# Mutating a minibinder against a Panacea domain-containing protein

The target was a Panacea domain-containing protein from Pseudomonadota.

Target sequence: MLPSEVVANYYIQKSFDTGRPLSIMKLLKLVYIAHGWHRGYFSENLINDSVEAWKYGPVIPDLYRKLKHFGRRTIDSPLEGYPPIQSCQLPNKFTMALLDRVWDQYSEKDGIQLSALTHQRGTPWEQVWNDRGGSEYMGAIVPNDLIDQHYKQKIEAAR

Starting binder: MFDFLRSFFGKDASNEEVIEILRKKAKVAEEILKKKKKDSSPEEDQRVSEAQAILNMLKKAESLQ

Folding the sequences together gives this model.
Amino acid sequence: MLPSEVVANYYIQKSFDTGRPLSIMKLLKLVYIAHGWHRGYFSENLINDSVEAWKYGPVIPDLYRKLKHFGRRTIDSPLEGYPPIQSCQLPNKFTMALLDRVWDQYSEKDGIQLSALTHQRGTPWEQVWNDRGGSEYMGAIVPNDLIDQHYKQKIEAAR
Amino acid sequence: MFDFLRSFFGKDASNEEVIEILRKKAKVAEEILKKKKKDSSPEEDQRVSEAQAILNMLKKAESLQ
Repeated sequence: MLPSEVVANYYIQKSFDTGRPLSIMKLLKLVYIAHGWHRGYFSENLINDSVEAWKYGPVIPDLYRKLKHFGRRTIDSPLEGYPPIQSCQLPNKFTMALLDRVWDQYSEKDGIQLSALTHQRGTPWEQVWNDRGGSEYMGAIVPNDLIDQHYKQKIEAAR
Repeated sequence: MFDFLRSFFGKDASNEEVIEILRKKAKVAEEILKKKKKDSSPEEDQRVSEAQAILNMLKKAESLQ
């Protein structure tokens, strides 16, 4: 497991290297989606943070709080105080390949498009929000069992 | 999942061939996990992590058949 900020900084660097910009919303969704696929492929957490259901989709609250100073601007610097992912001894080549595949598959979408994907019927956010009362209070947890169910379905559909 | 696995094990492998490759690697992975040491090097930690990933991926791939 990694701090979500370490994964975020990996994608911030990819944004710099490719010239493909990141908003706060886009970055938050990419990290969440990477965690979802990591649960799907490996049955292991990518990040050590909790995911919450907010009005505008799944959010990693500690990561959001560190990013919010960018406001509506393009993210133009990494989060300070976190080691590069290489220094964290990310445990294996399969995890790194997954992070790269998530970037390649999703990074052409903007934050609004990625948010819309997480709002679709049957998604973990939608089930918490509509079926588990998440719309009635702040900070409802998006549990791993829903994340696992959703990404298992995506893996089965992709065959 | 199988397209992801093929990127490591052979672009032209069938799903059945990928699973058989994973089963062979899983035998080695199980031996690595049995022998892991408390005072491992970073390289050994990487091997242990990869071994666990192989076992988890095999379980997922078999569930898709």

Every structure here was modelled, and every effect on binding is a computed judgment of that modelled interface rather than a measurement.

## 1. A53→F

A53, in the binder's third helix, rested against the target's F94. Tagged with A53→F, the binder was predicted to bind less readily, so the starting sequence remained the working design. No reliable bound arrangement emerged. Swapping a methyl group for an aromatic ring probably demanded an adjustment that this sequence did not accommodate.

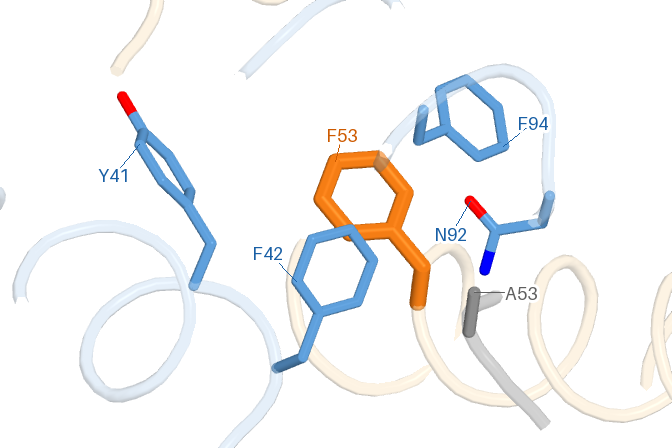
A53→F near the target's Y41, F42, N92 and F94, with the old side chain gray, the new one orange and target residues blue. Here and below, any dashes link polar atoms that lie close in one sampled model; the text counts only contacts that most of the models share.

## 2. M1→L

M1, in the loop at the binder's N-terminus, lay against the target's Y41. Once the binder took on M1→L, its predicted engagement was enhanced, and this became the working design.

Leucine kept the Y41 contact. Elsewhere, the binder's F4 reached the target's F94, and its Q46 settled against the target's N92. A branched, less flexible hydrophobe may have seated the neighboring first helix better.

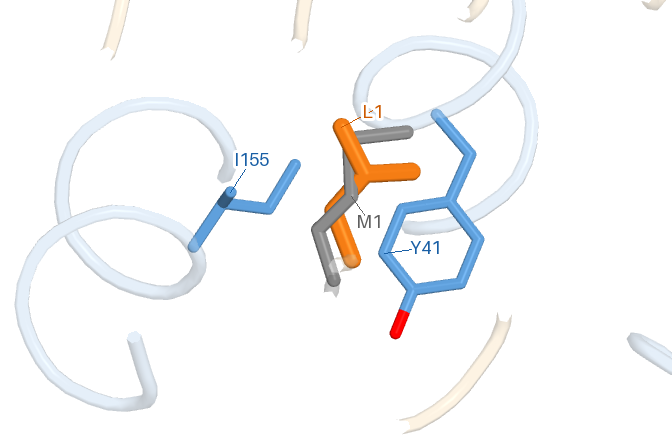
M1→L with the target's Y41 and I155.

## 3. A53→F

The alanine facing the target's F94 was again changed to phenylalanine, now with L1 present. Adding A53→F was expected to make binding much weaker, and it was dropped. The complex again could not be modelled with confidence, so leucine at the N-terminus was evidently not enough to accommodate the ring.

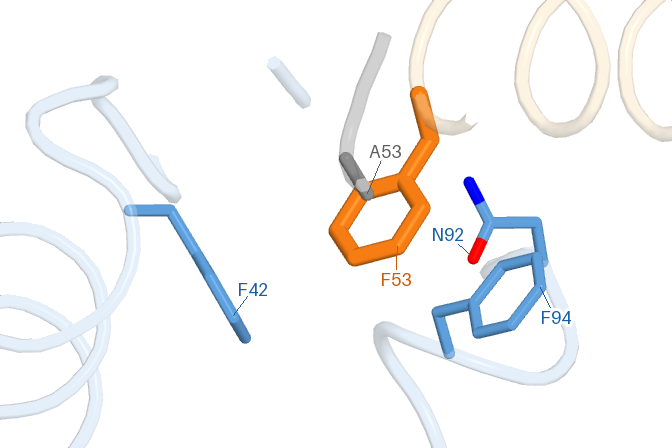
A53→F with the target's F42, N92 and F94.

## 4. E50→G

E50, in the binder's third helix, lay along the target's N92, K93 and F94 and hydrogen-bonded to the K93 backbone. With the working design as the baseline, E50→G sharply lowered predicted affinity and was discarded.

The binder had no dependable placement. Glycine offers no side chain for packing or hydrogen bonding, and it also destabilizes helices. Either effect could have contributed.

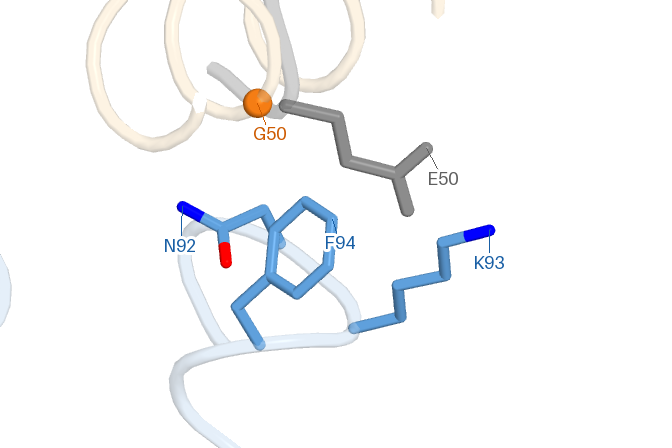
E50→G with the target's N92, K93 and F94.

## 5. Q52→K

The binder's Q52, also in the third helix, only grazed the target's E44. When Q52→K was introduced, predicted binding was left essentially unchanged, and glutamine stayed. Lysine might have formed a salt bridge with the glutamate, but it made the same glancing contact. The position was probably too peripheral for the charge to matter.

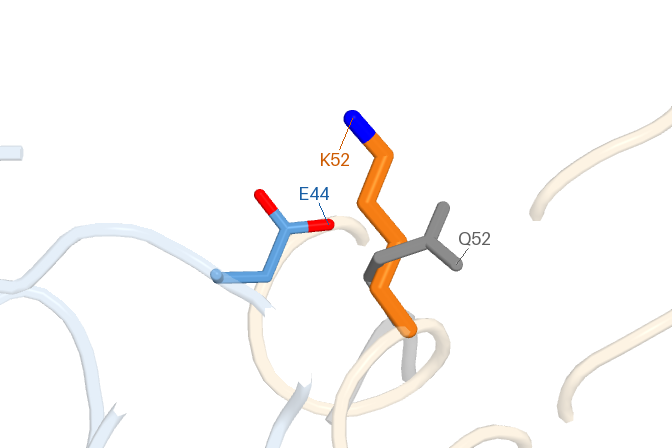
Q52→K beside the target's E44.

## 6. A53→N

This variant put a polar amide in place of the alanine touching the target's F94. With A53→N in place, modelled engagement was far worse than with the working design, so alanine was retained.

No convincing complex formed. Asparagine is a poor helix former, and burying its amide beside an aromatic ring without suitable hydrogen-bond partners would likely be costly.

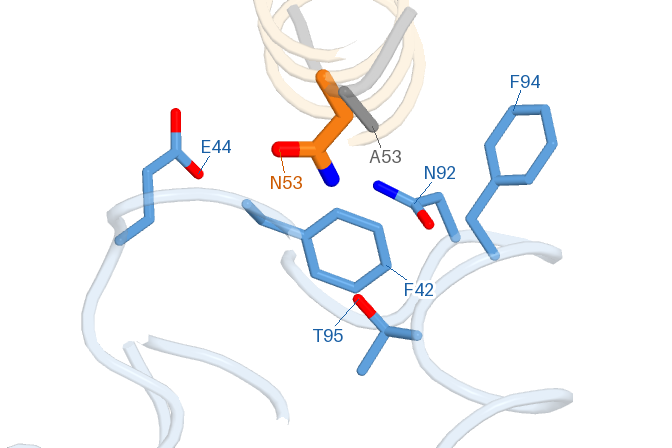
A53→N with the target's F42, E44, N92, F94 and T95.

## 7. F4→L + A53→E

F4, in the binder's first helix, nestled among the target's Y41, F42, F94, A97, L98 and R101, while A53 touched F94. Carrying F4→L + A53→E, the binder was predicted to bind far less readily, and neither mutation was kept.

Its position on the target became uncertain. Leucine may have underfilled the space left by the ring, and glutamate brought a charge to a largely nonpolar contact. This variant could not separate the two effects.

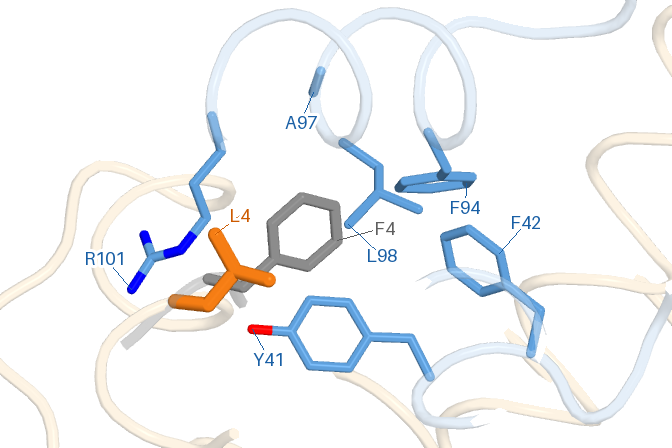
F4→L, with the variant laid onto the earlier design's pose, among the target's Y41, F42, F94, A97, L98 and R101.

## 8. Q46→N + E50→N

In the binder's third helix, Q46 leaned on the target's N92, and E50 spanned N92 through F94 and bonded to the K93 backbone. On taking on Q46→N + E50→N, the binder's predicted engagement was severely impaired, and the pair was set aside.

The model gave no trustworthy docking. Both side chains became shorter and may have fallen short of the target. That fit the glycine result at position 50, although the change at 46 could also have contributed.

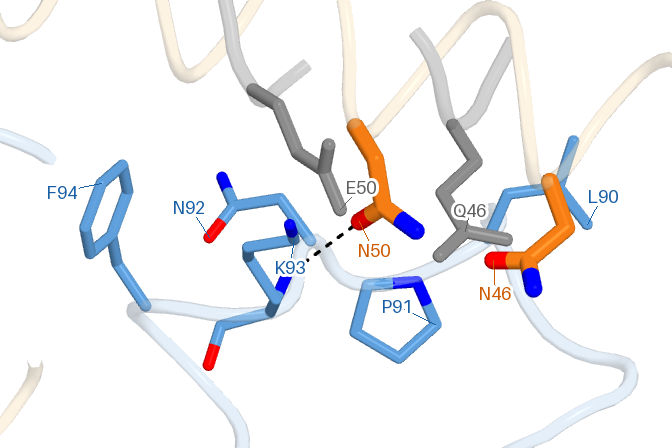
Q46→N + E50→N with the target's L90, P91, N92, K93 and F94.

## 9. Q46→R

Here the binder's Q46, which sat against N92 in a target loop, was changed alone. Adding Q46→R was expected to make binding tighter, and the variant became the working design.

Arginine still lay against N92, with no new salt bridge or hydrogen bond to explain the gain. Its long side chain may have covered the loop better, and arginine is also a good helix former.

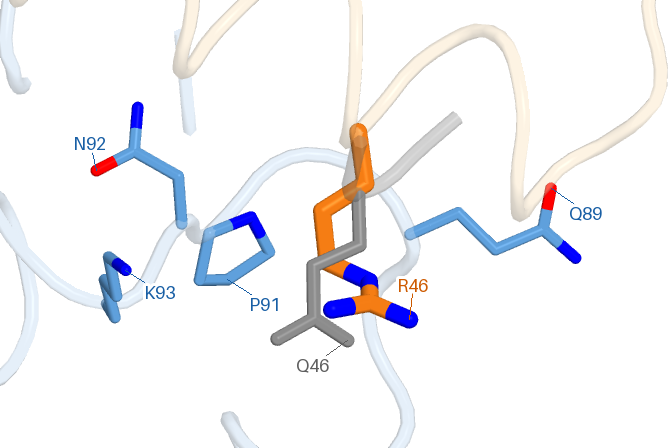
Q46→R with the target's Q89, P91, N92 and K93.

## 10. F4→M

The binder's F4 occupied the patch formed by the target's Y41, F42, F94, A97, L98 and R101. Measured against the working design's model, F4→M greatly lowered predicted affinity, so phenylalanine stayed.

No well-defined complex remained. Methionine is hydrophobic, so this single mutation suggested that greasiness alone was insufficient. The patch probably needed a broad, rigid ring, which would also fit the earlier variant containing leucine.

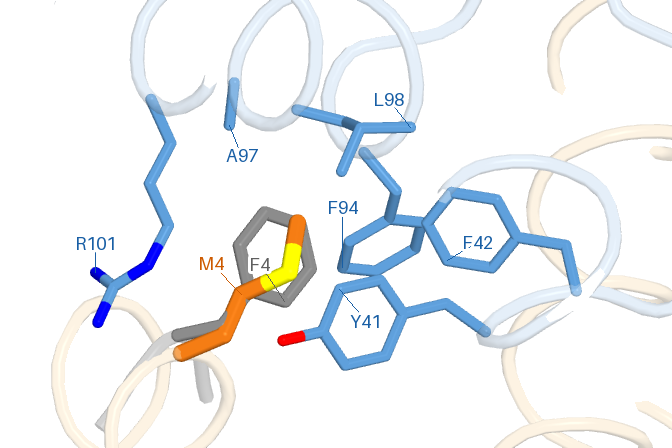
F4→M among the target's Y41, F42, F94, A97, L98 and R101.

## 11. K11→P + D39→N

K11 and D39 both sat in binder loops, with no lasting target contact. When K11→P + D39→N was introduced, computed binding stayed about the same, and the pair was not adopted.

Neither new residue engaged the target. The binder's K60 picked up a hydrogen bond to the target's S43, without a discernible benefit. These loop sites were probably tolerant because they lay outside the interface.

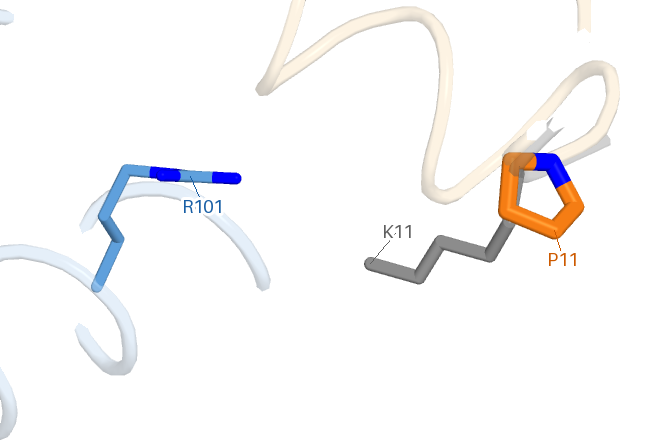
K11→P with the target's R101.

## 12. A53→F + K60→F

In the binder's third helix, A53 touched the target's F94, and K60 hydrogen-bonded to the backbone of the target's G40. With A53→F + K60→F in place, the target was predicted to be engaged better than by the working design, and both mutations were carried forward.

F53 now contacted the target's H38, F42, E44, N92 and F94. F60 traded the backbone bond for packing against the target's K152 and I155. The binder's N56 gained a hydrogen bond to E44 on the target and stopped resting on F42.

A53→F had lowered predicted binding twice on its own, so its effect depended on context. Perhaps F60, about two turns along, shifted the helix enough to admit the ring at 53. However, K60→F was never tried alone and R46 had arrived since those variants, so the credit could not be divided.

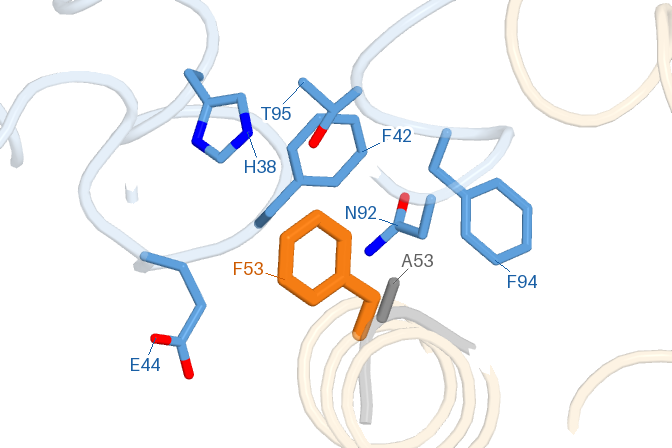
A53→F with the target's H38, F42, E44, N92, F94 and T95.

## 13. S7→Q + N15→K

S7 in the binder's first helix and N15 in its second had no consistent target contacts. With S7→Q + N15→K, the binder was predicted to bind about as before, and the working design stood.

Q7 brushed the target's A97 and R101, K15 found no regular partner, and the binder's N56 again rested on the target's F42. These small changes probably buried too little surface to matter.

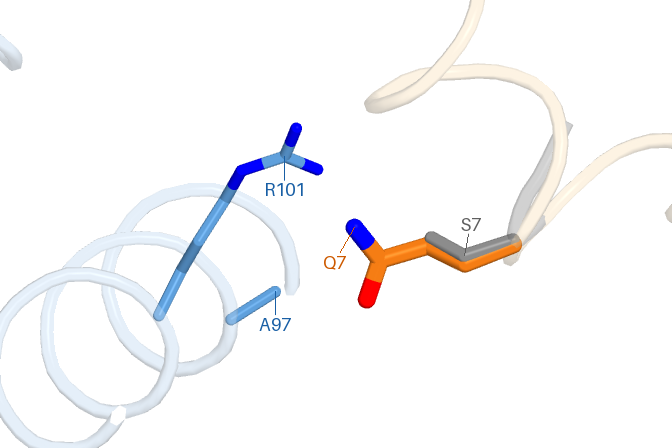
S7→Q with the target's A97 and R101.

## 14. S7→Q

The binder's S7, which held no contact with the target, was next mutated alone. With S7→Q, predicted engagement was preserved, and serine was retained. Glutamine again only skimmed the target's A97 and R101, suggesting that reaching the rim of the patch added little.

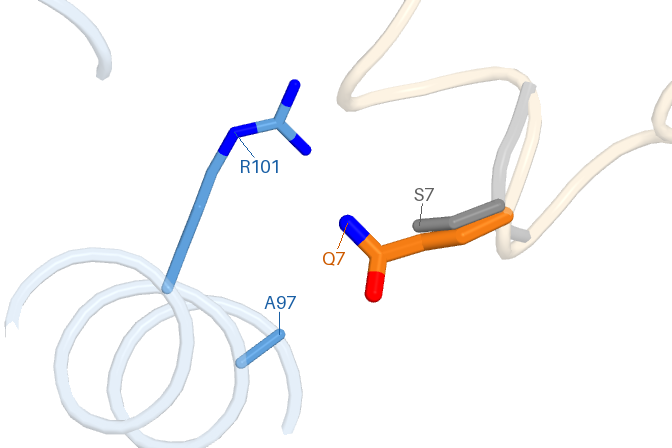
S7→Q as a single mutation, beside the target's A97 and R101.

## 15. D39→N

D39 sat in a binder loop, clear of the target. Adding D39→N was expected to make binding little different, and it was not kept. Asparagine also stayed out of contact, so removing the negative charge presumably altered nothing the interface relied on.

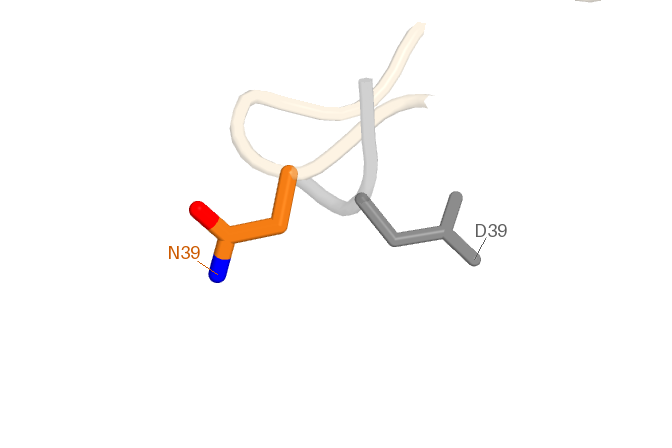
D39→N, with no target residue close enough to be drawn.

## 16. N15→K

N15, in the binder's second helix, had no regular partner on the target. With the working design as the baseline, N15→K kept predicted affinity at about the same level and was left out. Lysine came just within reach of the target's R159, but a fleeting contact between like charges was unlikely to help.

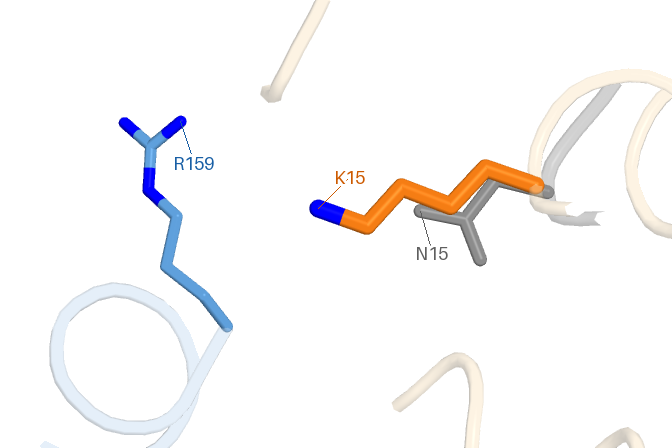
N15→K near the target's R159.

## The resulting design and what the predictions favor

The best design was variant 12, combining M1→L + Q46→R + A53→F + K60→F. Its interface was modelled confidently, and its predicted binding was far better than that of the starting design.

Final binder: LFDFLRSFFGKDASNEEVIEILRKKAKVAEEILKKKKKDSSPEEDRRVSEAQFILNMLKFAESLQ

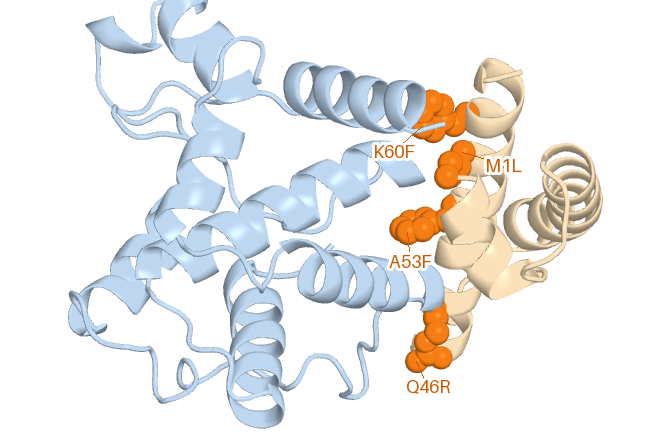
The whole final complex, with the target pale blue, the binder pale orange and side chains that differ from the start as orange spheres.

The predictions favored hydrophobic coverage of the target's Y41, F42 and F94. From the binder's N-terminal end, that meant leucine at position 1, phenylalanine at 4, and F8 lying over the target's K93, F94 and A97. From the third helix, I54 and M57 surrounded F94, though these two and F8 were never varied. Phenylalanines at 53 and 60 were favored as a pair, extending coverage to the target's H38, K152 and I155, with the binder's L64 nearby against E156.

Around that core, the models favored long polar side chains: arginine at 46, which ended up against the target's L90 and P91, and glutamate at 50, bonded to the K93 backbone. The binder's S49 and N56 supplied further hydrogen bonds to the target's N92, F42 backbone and E44.

The mutations tried at binder positions 7, 11, 15, 39 and 52 made little predicted difference. The predictions argued against giving up the ring at 4, shortening the side chain at 50, placing a polar residue at 53, or installing F53 without the accompanying changes.